User: A phenylalanine sits beside a glutamate on a loop of my target, a MaoC family dehydratase from Skermania sp. ID1734. How does my nanobody meet this site?

Target: MIGSHHRYSDYYEVGREKIREYARAVQDAHPAHHREPLVAPLTFTSSFGMLAVVEFFVAQRIKVDFERILHTEQRFVYHRPLQVGDRLYCDVYFDAYREVGPSATIVVRAEITDVAGEPVQTITASLVKATGSR

Starting nanobody: DVQLVESGGGVVQPGGSLRLSCVASGYTSSPFYMGWYRQAPGKEREKVAHIYLKKYIEYADSAKGRFTISRDESKNTVYLQMNSLRPEDTAAYYCRAAWLPDFIFYWGQGTLVTVSS

Modelled complex:
């Protein structure tokens, strides 16, 4: 559990249309996200990182009720900017588990690297769930 | 705004079949989770079937062998093929879907299924 690791089974390619779609969805009108050369918004990789986290829970047979989980906090460490055409890989680590009363906090870390294995981003996410305390 | 629109409900005799559809709109990305729930009069809403990560399918015991969930990724649509319907399958059927990164789940308004002789 704590210290467990999972390499996401696929990669994510950073595409022009996805940058534009994401910028519209988060209402970020900054020209860098809509005009060439395109630059991804700072939180662009959140969905990829969390997809890898979901696969981690399934691959490790960790029972998590995704319908009752809250994504309460994210922290990003940016090692370099994203570029159109980047192929991103993700390794997920289970960093912490803490129970307080009826709630538990799960801390997971997504290490995002490029095709050369060089760091691109680190995303640390806090997820809160009910403990099922009966 | 996210909308989940169900269709395909109706009245059918026992042993019959229905195919439910749910179209998700509002996001340009695909939902990571889509599923079907139902609520019979006087009962709690219960899961019938779901699919997540495009490949992990689970069925309630009451649905196994009779119902099939599938999805069309190009249309953000999920289907529930219901065969060998029984009176106890009578319920309002609700679509549910969720997107990442925030694990936000949405409900459709429901479609009625009545199985009666």
């Amino acid at each position: 559990m704590i210290g467990s690791h999972h390499r996401y089974s696929d990669y994510y390619e950073v595409g022009r249309e996805k940058i534009r779609e994401y910028a519209r969805a988060v209402q970020d009108a900054h020209p860098a996200h809509h005009r060439e050369p395109l630059v991804a918004p700072l939180t662009f990789t959140s969905s990829f990182g969390m997809l890898a986290v979901v696969e981690f829970f399934v691959a490790q047979r960790i029972k998590v009720d995704f319908e009752r989980i809250l994504h309460t906090e994210q922290r990003f460490v940016y090692h370099r900017p994203l570029q159109v055409g980047d192929r991103l890989y993700c390794d997920v680590y289970f960093d912490a588990y803490r129970e307080v009363g009826p709630s538990a906090t799960i801390v997971v870390r997504a290490e995002i690297t490029d095709v050369a294995g060089e760091p691109v981003q680190t995303i640390t996410a806090s997820l809160v769930k009910a403990t099922g305390s009966r | 705004d996210v909308q989940l629109v169900e269709s395909g409900g109706g009245v059918v005799q026992p042993g019959g079949s229905l195919r439910l559809s749910c179209v998700a709109s509002g996001y340009t990305s695909s939902p990571f989770y889509m599923g079907w729930y139902r609520q019979a009069p006087g009962k709690e809403r219960e899961k019938v079937a779901h699919i997540y990560l495009k490949k992990y399918i689970e069925y309630a015991d009451s649905a196994k062998g009779r119902f099939t969930i599938s999805r069309d990724e190009s249309k953000n649509t999920v289907y529930l093929q219901m065969n060998s319907l029984r009176p106890e399958d009578t319920a309002a059927y609700y679509c549910r879907a969720a997107w990442l990164p925030d694990f936000i789940f949405y409900w459709g308004q429901g479609t009625l299924v009545t199985v009666s002789s």

Reply: That pair is the target's Phe66 and Glu67, numbering each chain sequentially rather than by an antibody scheme. The nanobody covers them and a neighboring helix bearing Met50, Leu51 and Val54. All structures and binding outcomes here are computed estimates, with nothing measured.

User: What does F32L do in CDR1?

Reply: The calculation strongly disfavors it. The binder's Phe32 rests against target Val54 and Phe66, and with leucine no reliable complex emerges. A smaller, nonaromatic side chain probably covers that patch poorly.

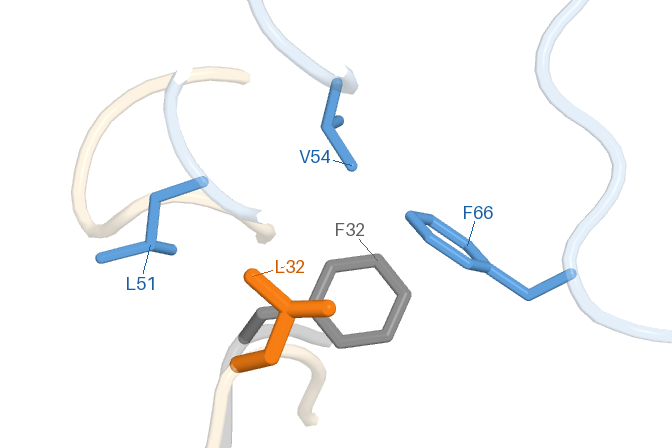
F32L near target Leu51, Val54 and Phe66, with the old side chain gray, the new one orange and target residues blue. Dashes in these pictures mark polar contacts in a single prediction; the description keeps to bonds found in a majority of the models.

User: And S29W, Y56N and I104L together?

Reply: This mutant is predicted to bind more tightly and becomes the parent sequence. Binder Ser29 only grazes target Lys18, whereas tryptophan lies against target Tyr22 and hydrogen-bonds to Ser47. Binder position 56 largely releases target Val58, position 104 makes no lasting contact either way, and binder Tyr52 gains target Phe66. The tryptophan is a plausible contributor, but no substitution is isolated.

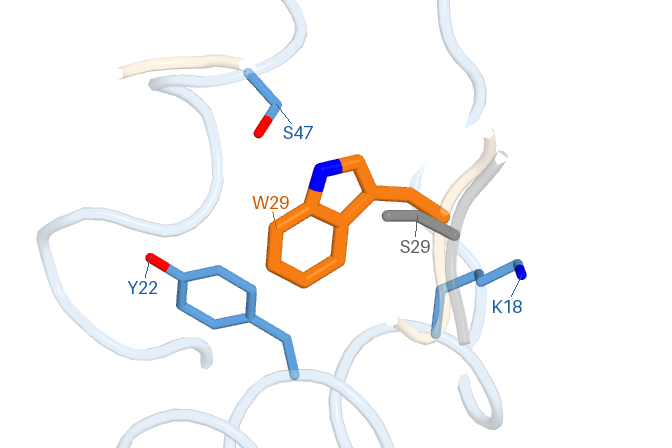
S29W with target Lys18, Tyr22 and Ser47.

User: What about F103K in CDR3?

Reply: Predicted binding is much weaker, with no dependable placement. Binder Phe103 nestles among target Met50, Val54, Phe66 and Ile69, so lysine would likely bury a charge in nonpolar surroundings.

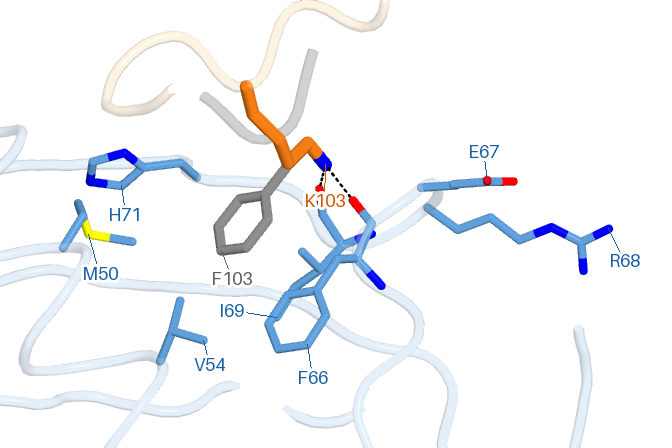
F103K amid target Met50, Val54, Phe66 and Ile69.

User: How does L100F fare?

Reply: It is heavily disfavored by the calculation. Binder Leu100 fits against target Met50, Leu51 and Val54 while its backbone hydrogen-bonds to Ser47. Phenylalanine yields no convincing complex, perhaps because the ring is too bulky.

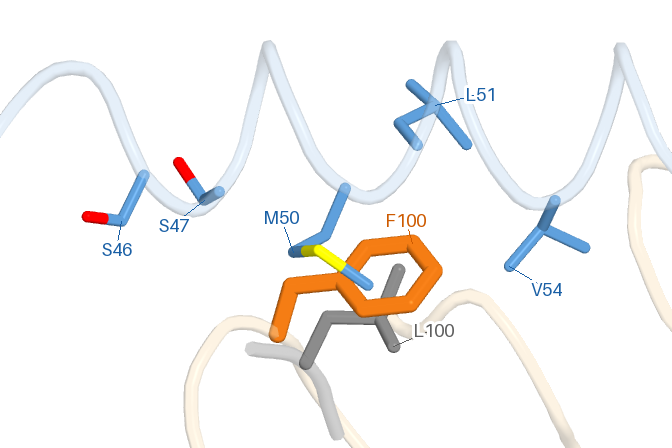
L100F beside target Ser47, Met50, Leu51 and Val54.

User: Suppose R96E, P101S and F103W are combined?

Reply: The mutant is expected to bind far more weakly, and its position is uncertain. In the parent sequence, Arg96 forms a salt bridge with target Glu67, Pro101 touches target Ser46 and bonds through its backbone to His71, and Phe103 fills the nonpolar patch. Charge repulsion, a looser loop or crowding could each contribute.

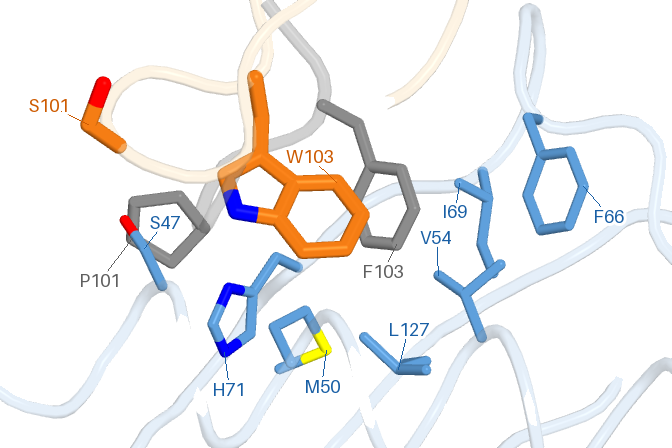
F103W and P101S laid onto the parent's pose, near target Ser47, Met50, Phe66 and His71.

User: What happens with Y27S in CDR1?

Reply: The calculation favors it, so it joins the parent sequence. Binder Tyr27 has no persistent contact, and serine merely brushes target Glu21. However, binder Thr28 gains target Lys18, and binder Trp29 gains target Tyr12 and Lys18. Removing the ring may let the loop settle closer.

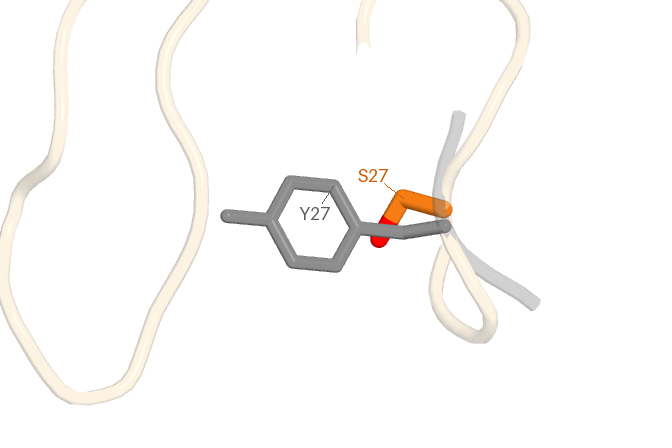
Y27S, with no target residue near enough to draw.

User: How about Y52G, L100R and F105H?

Reply: Together they are predicted to bind much more weakly, with no trustworthy arrangement. Binder Tyr52 normally covers target Val58 and Phe66, Leu100 meets the target helix, and Phe105 lies on target Phe66 and Glu67. Each substitution removes hydrophobic surface, so none can be singled out.

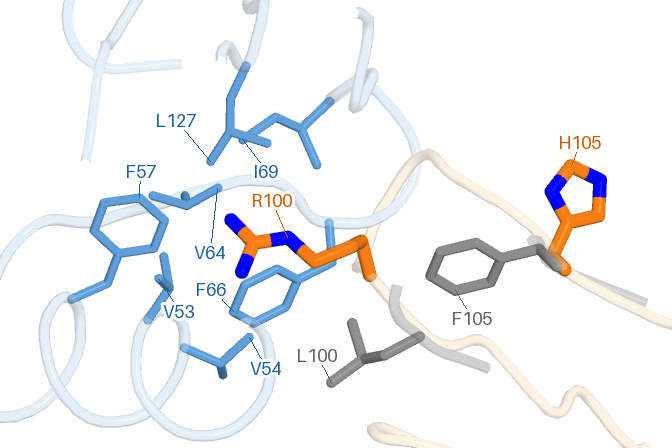
L100R and F105H laid onto the parent's pose, near target Val54, Phe57, Phe66 and Ile69.

User: What does D102L do in CDR3?

Reply: It is strongly disfavored in the calculation. Binder Asp102 hydrogen-bonds to target His71, while leucine touches target Ala25 instead. Binder Ser27 and Thr28 gain hydrogen bonds to target Glu21, but binder Trp29 loses target Tyr22 and Phe44. The aspartate may help hold the whole binder in register.

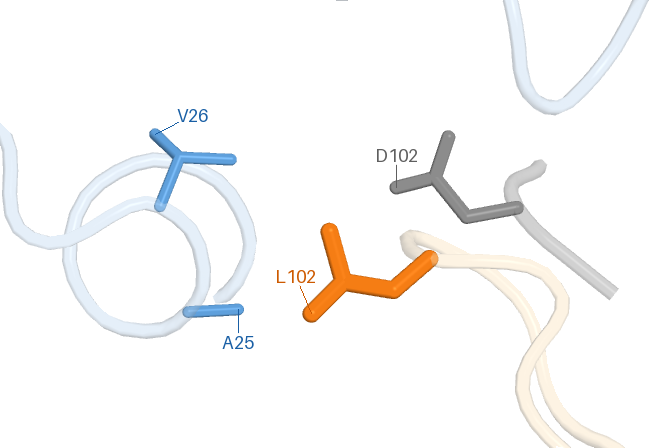
D102L near target Ala25 and Val26, with the old binder laid onto the new pose.

User: And F32W?

Reply: Weaker binding is predicted. Tryptophan keeps the contacts with target Val54 and Phe66, and binder Lys54 gains a salt bridge to target Asp10. Yet binder Tyr52 loses target Phe66, and binder Asp102 loses target His71. Taken with leucine, this suggests the position suits an aromatic ring of phenylalanine's size.

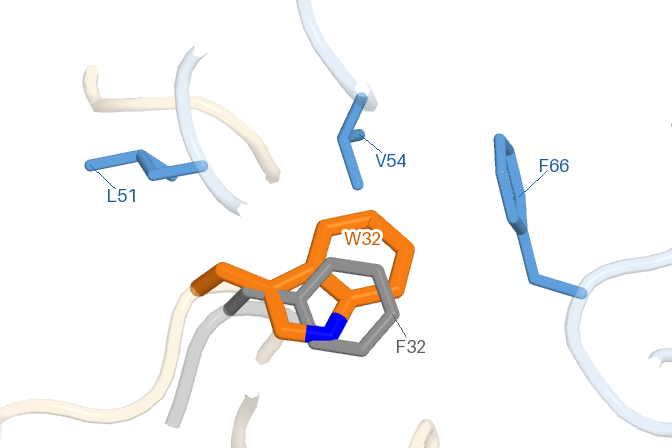
F32W beside target Leu51, Val54 and Phe66.

User: What comes of F103M?

Reply: The calculation disfavors it by a wide margin. Methionine retains target Phe66 but gives up Met50, Val54 and Ile69, and binder Leu53 slips off target Leu51. Being nonpolar is apparently insufficient here, and the ring's shape seems to matter.

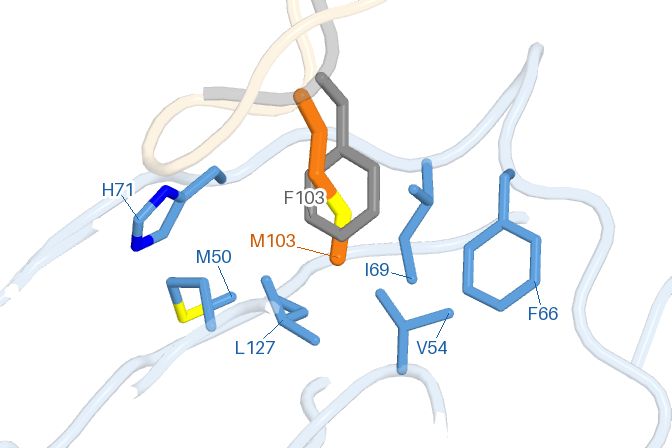
F103M among target Met50, Val54, Phe66 and Ile69.

User: What about F105H alone?

Reply: This mutant should bind far more weakly, according to the prediction. Histidine still touches target Glu67, but replaces phenylalanine's packing against target Phe66 with a hydrogen bond to that residue's backbone. The polar bond probably cannot repay the lost hydrophobic contact.

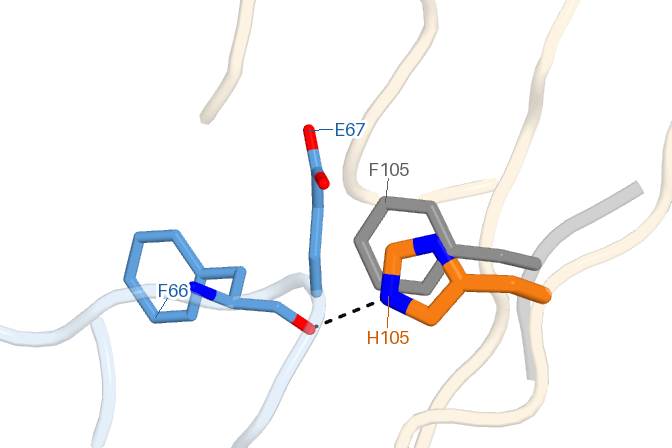
F105H with target Phe66 and Glu67.

User: How does R96I turn out?

Reply: It is disfavored by the calculation. Binder Arg96 leans on target Glu67 and pairs with its charge, whereas isoleucine hardly reaches it. Losing that salt bridge is the likely cost.

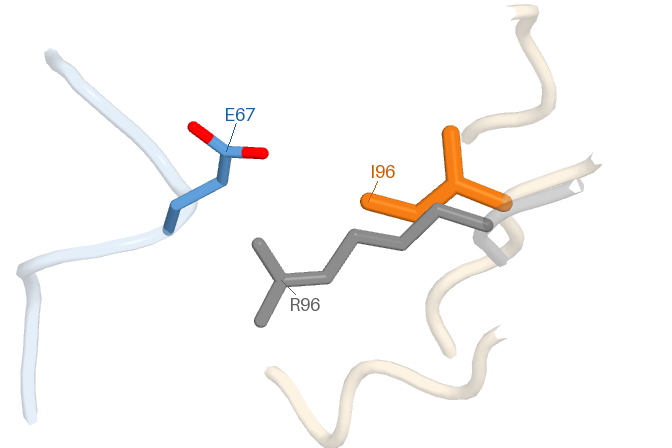
R96I next to target Glu67.

User: And Y52H, P101T and D102Q together?

Reply: Predicted binding falls sharply, and no credible complex forms. Binder Tyr52 ordinarily meets target Val58 and Phe66, Pro101 rests on target Ser46 and Met50, and both Pro101's backbone and Asp102 hydrogen-bond to target His71. Disturbing any of these could be responsible.

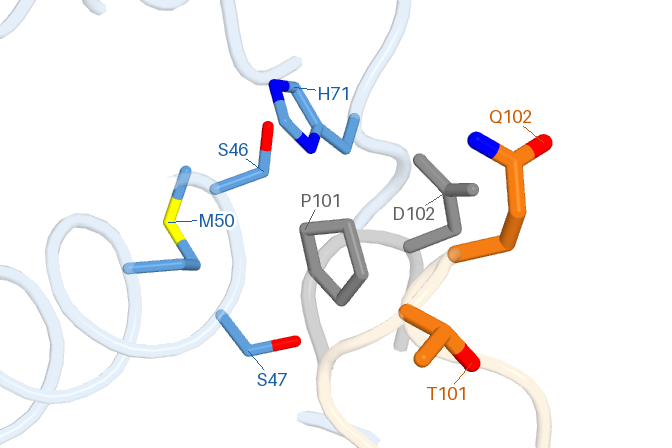
P101T and D102Q laid onto the parent's pose, near target Ser46, Ser47, Met50 and His71.

User: What does D102Y do?

Reply: The calculation weighs heavily against it. Tyrosine exchanges the bond to target His71 for contact with target Tyr22 and Ala25. Binder Thr28 leaves target Lys18 and, with Ser27, hydrogen-bonds to target Glu21. As with leucine, new packing apparently fails to replace the short polar link.

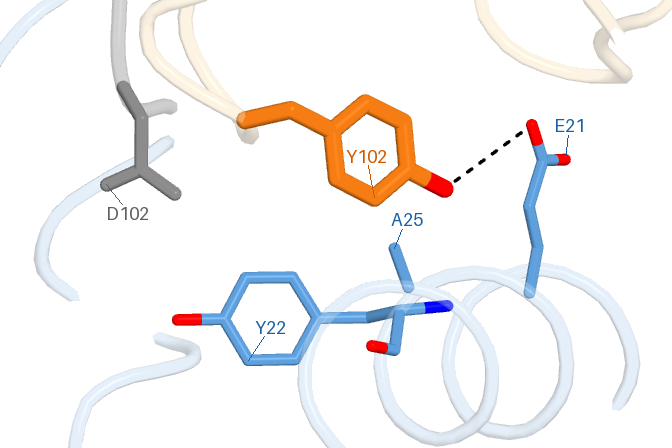
D102Y near target Glu21, Tyr22 and Ala25, with the old binder laid onto the new pose.

User: How about L100V?

Reply: It is predicted to bind more weakly. Valine keeps target Met50, Leu51 and the backbone bond to Ser47, but no longer reaches Val54. Binder Asp102 also loses target His71, though binder Lys54 gains target Asp10. Valine seems too short where phenylalanine seems too large.

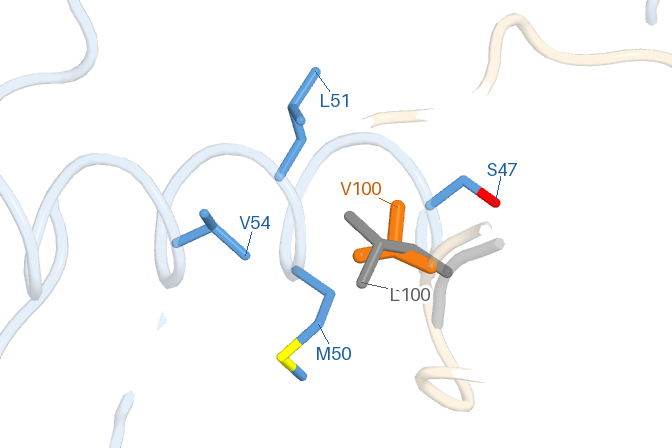
L100V against target Ser47, Met50, Leu51 and Val54.

User: What happens with A98G in CDR3?

Reply: This substitution is favored by the calculation and enters the parent sequence. Neither alanine nor glycine touches the target consistently, and binder Arg96 loses its packing against target Glu67 while keeping the salt bridge. The contacts don't explain the gain, though glycine might ease the loop's conformation.

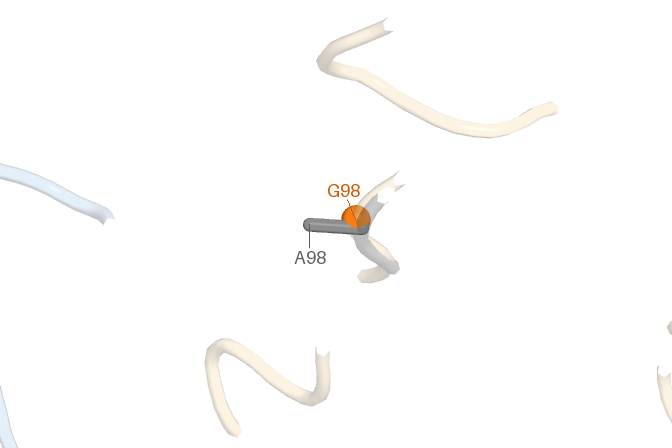
A98G, with no target residue near enough to draw.

User: And L100D?

Reply: Much weaker binding is expected, and the binder finds no well-defined position. Aspartate would put a charge where leucine meets target Met50, Leu51 and Val54, probably shedding water with nothing to compensate.

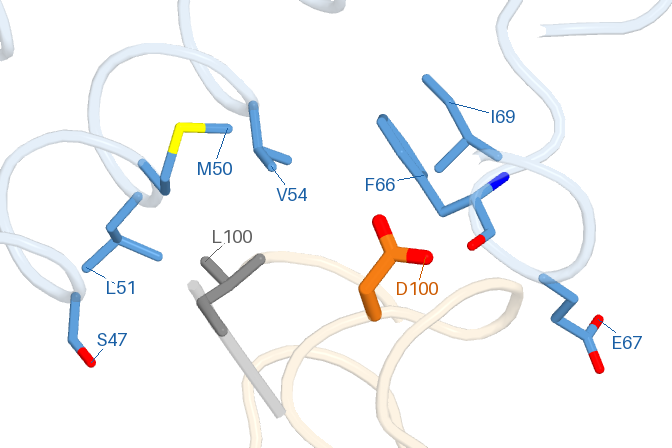
L100D laid onto the parent's pose, near target Ser47, Met50, Leu51 and Val54.

User: Which design comes out best overall?

Reply: The one carrying Y27S, S29W, Y56N, A98G and I104L. It is predicted to bind far more tightly than the start, with a confidently modelled interface.

Final nanobody: DVQLVESGGGVVQPGGSLRLSCVASGSTWSPFYMGWYRQAPGKEREKVAHIYLKKNIEYADSAKGRFTISRDESKNTVYLQMNSLRPEDTAAYYCRAGWLPDFLFYWGQGTLVTVSS

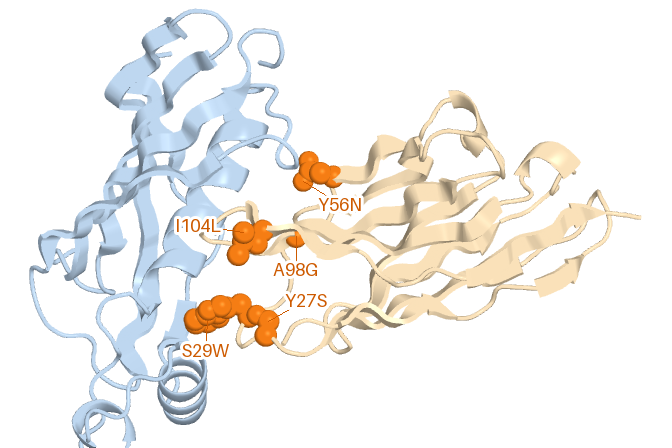
The whole final complex, with the target pale blue, the binder pale orange and side chains differing from the start as orange spheres.

User: What does this target want from a binder?

Reply: The predictions favor closely fitted hydrophobic side chains over target Met50, Leu51, Val54, Phe66 and Ile69: phenylalanine at binder positions 32, 103 and 105, and leucine at 100. Around that core they favor binder Arg96 opposite target Glu67 and binder Asp102 opposite target His71.

The best design also sets binder Trp29 against target Tyr12, Lys18, Tyr22 and Phe44, and keeps binder Tyr52 and Pro101, although none of these is varied alone. Small residues are favored at binder positions 27 and 98, which make little or no contact themselves.

The calculations argue against putting charge in the core, enlarging or shrinking its side chains, or trading the polar links to target Glu67 and His71 for hydrophobic bulk.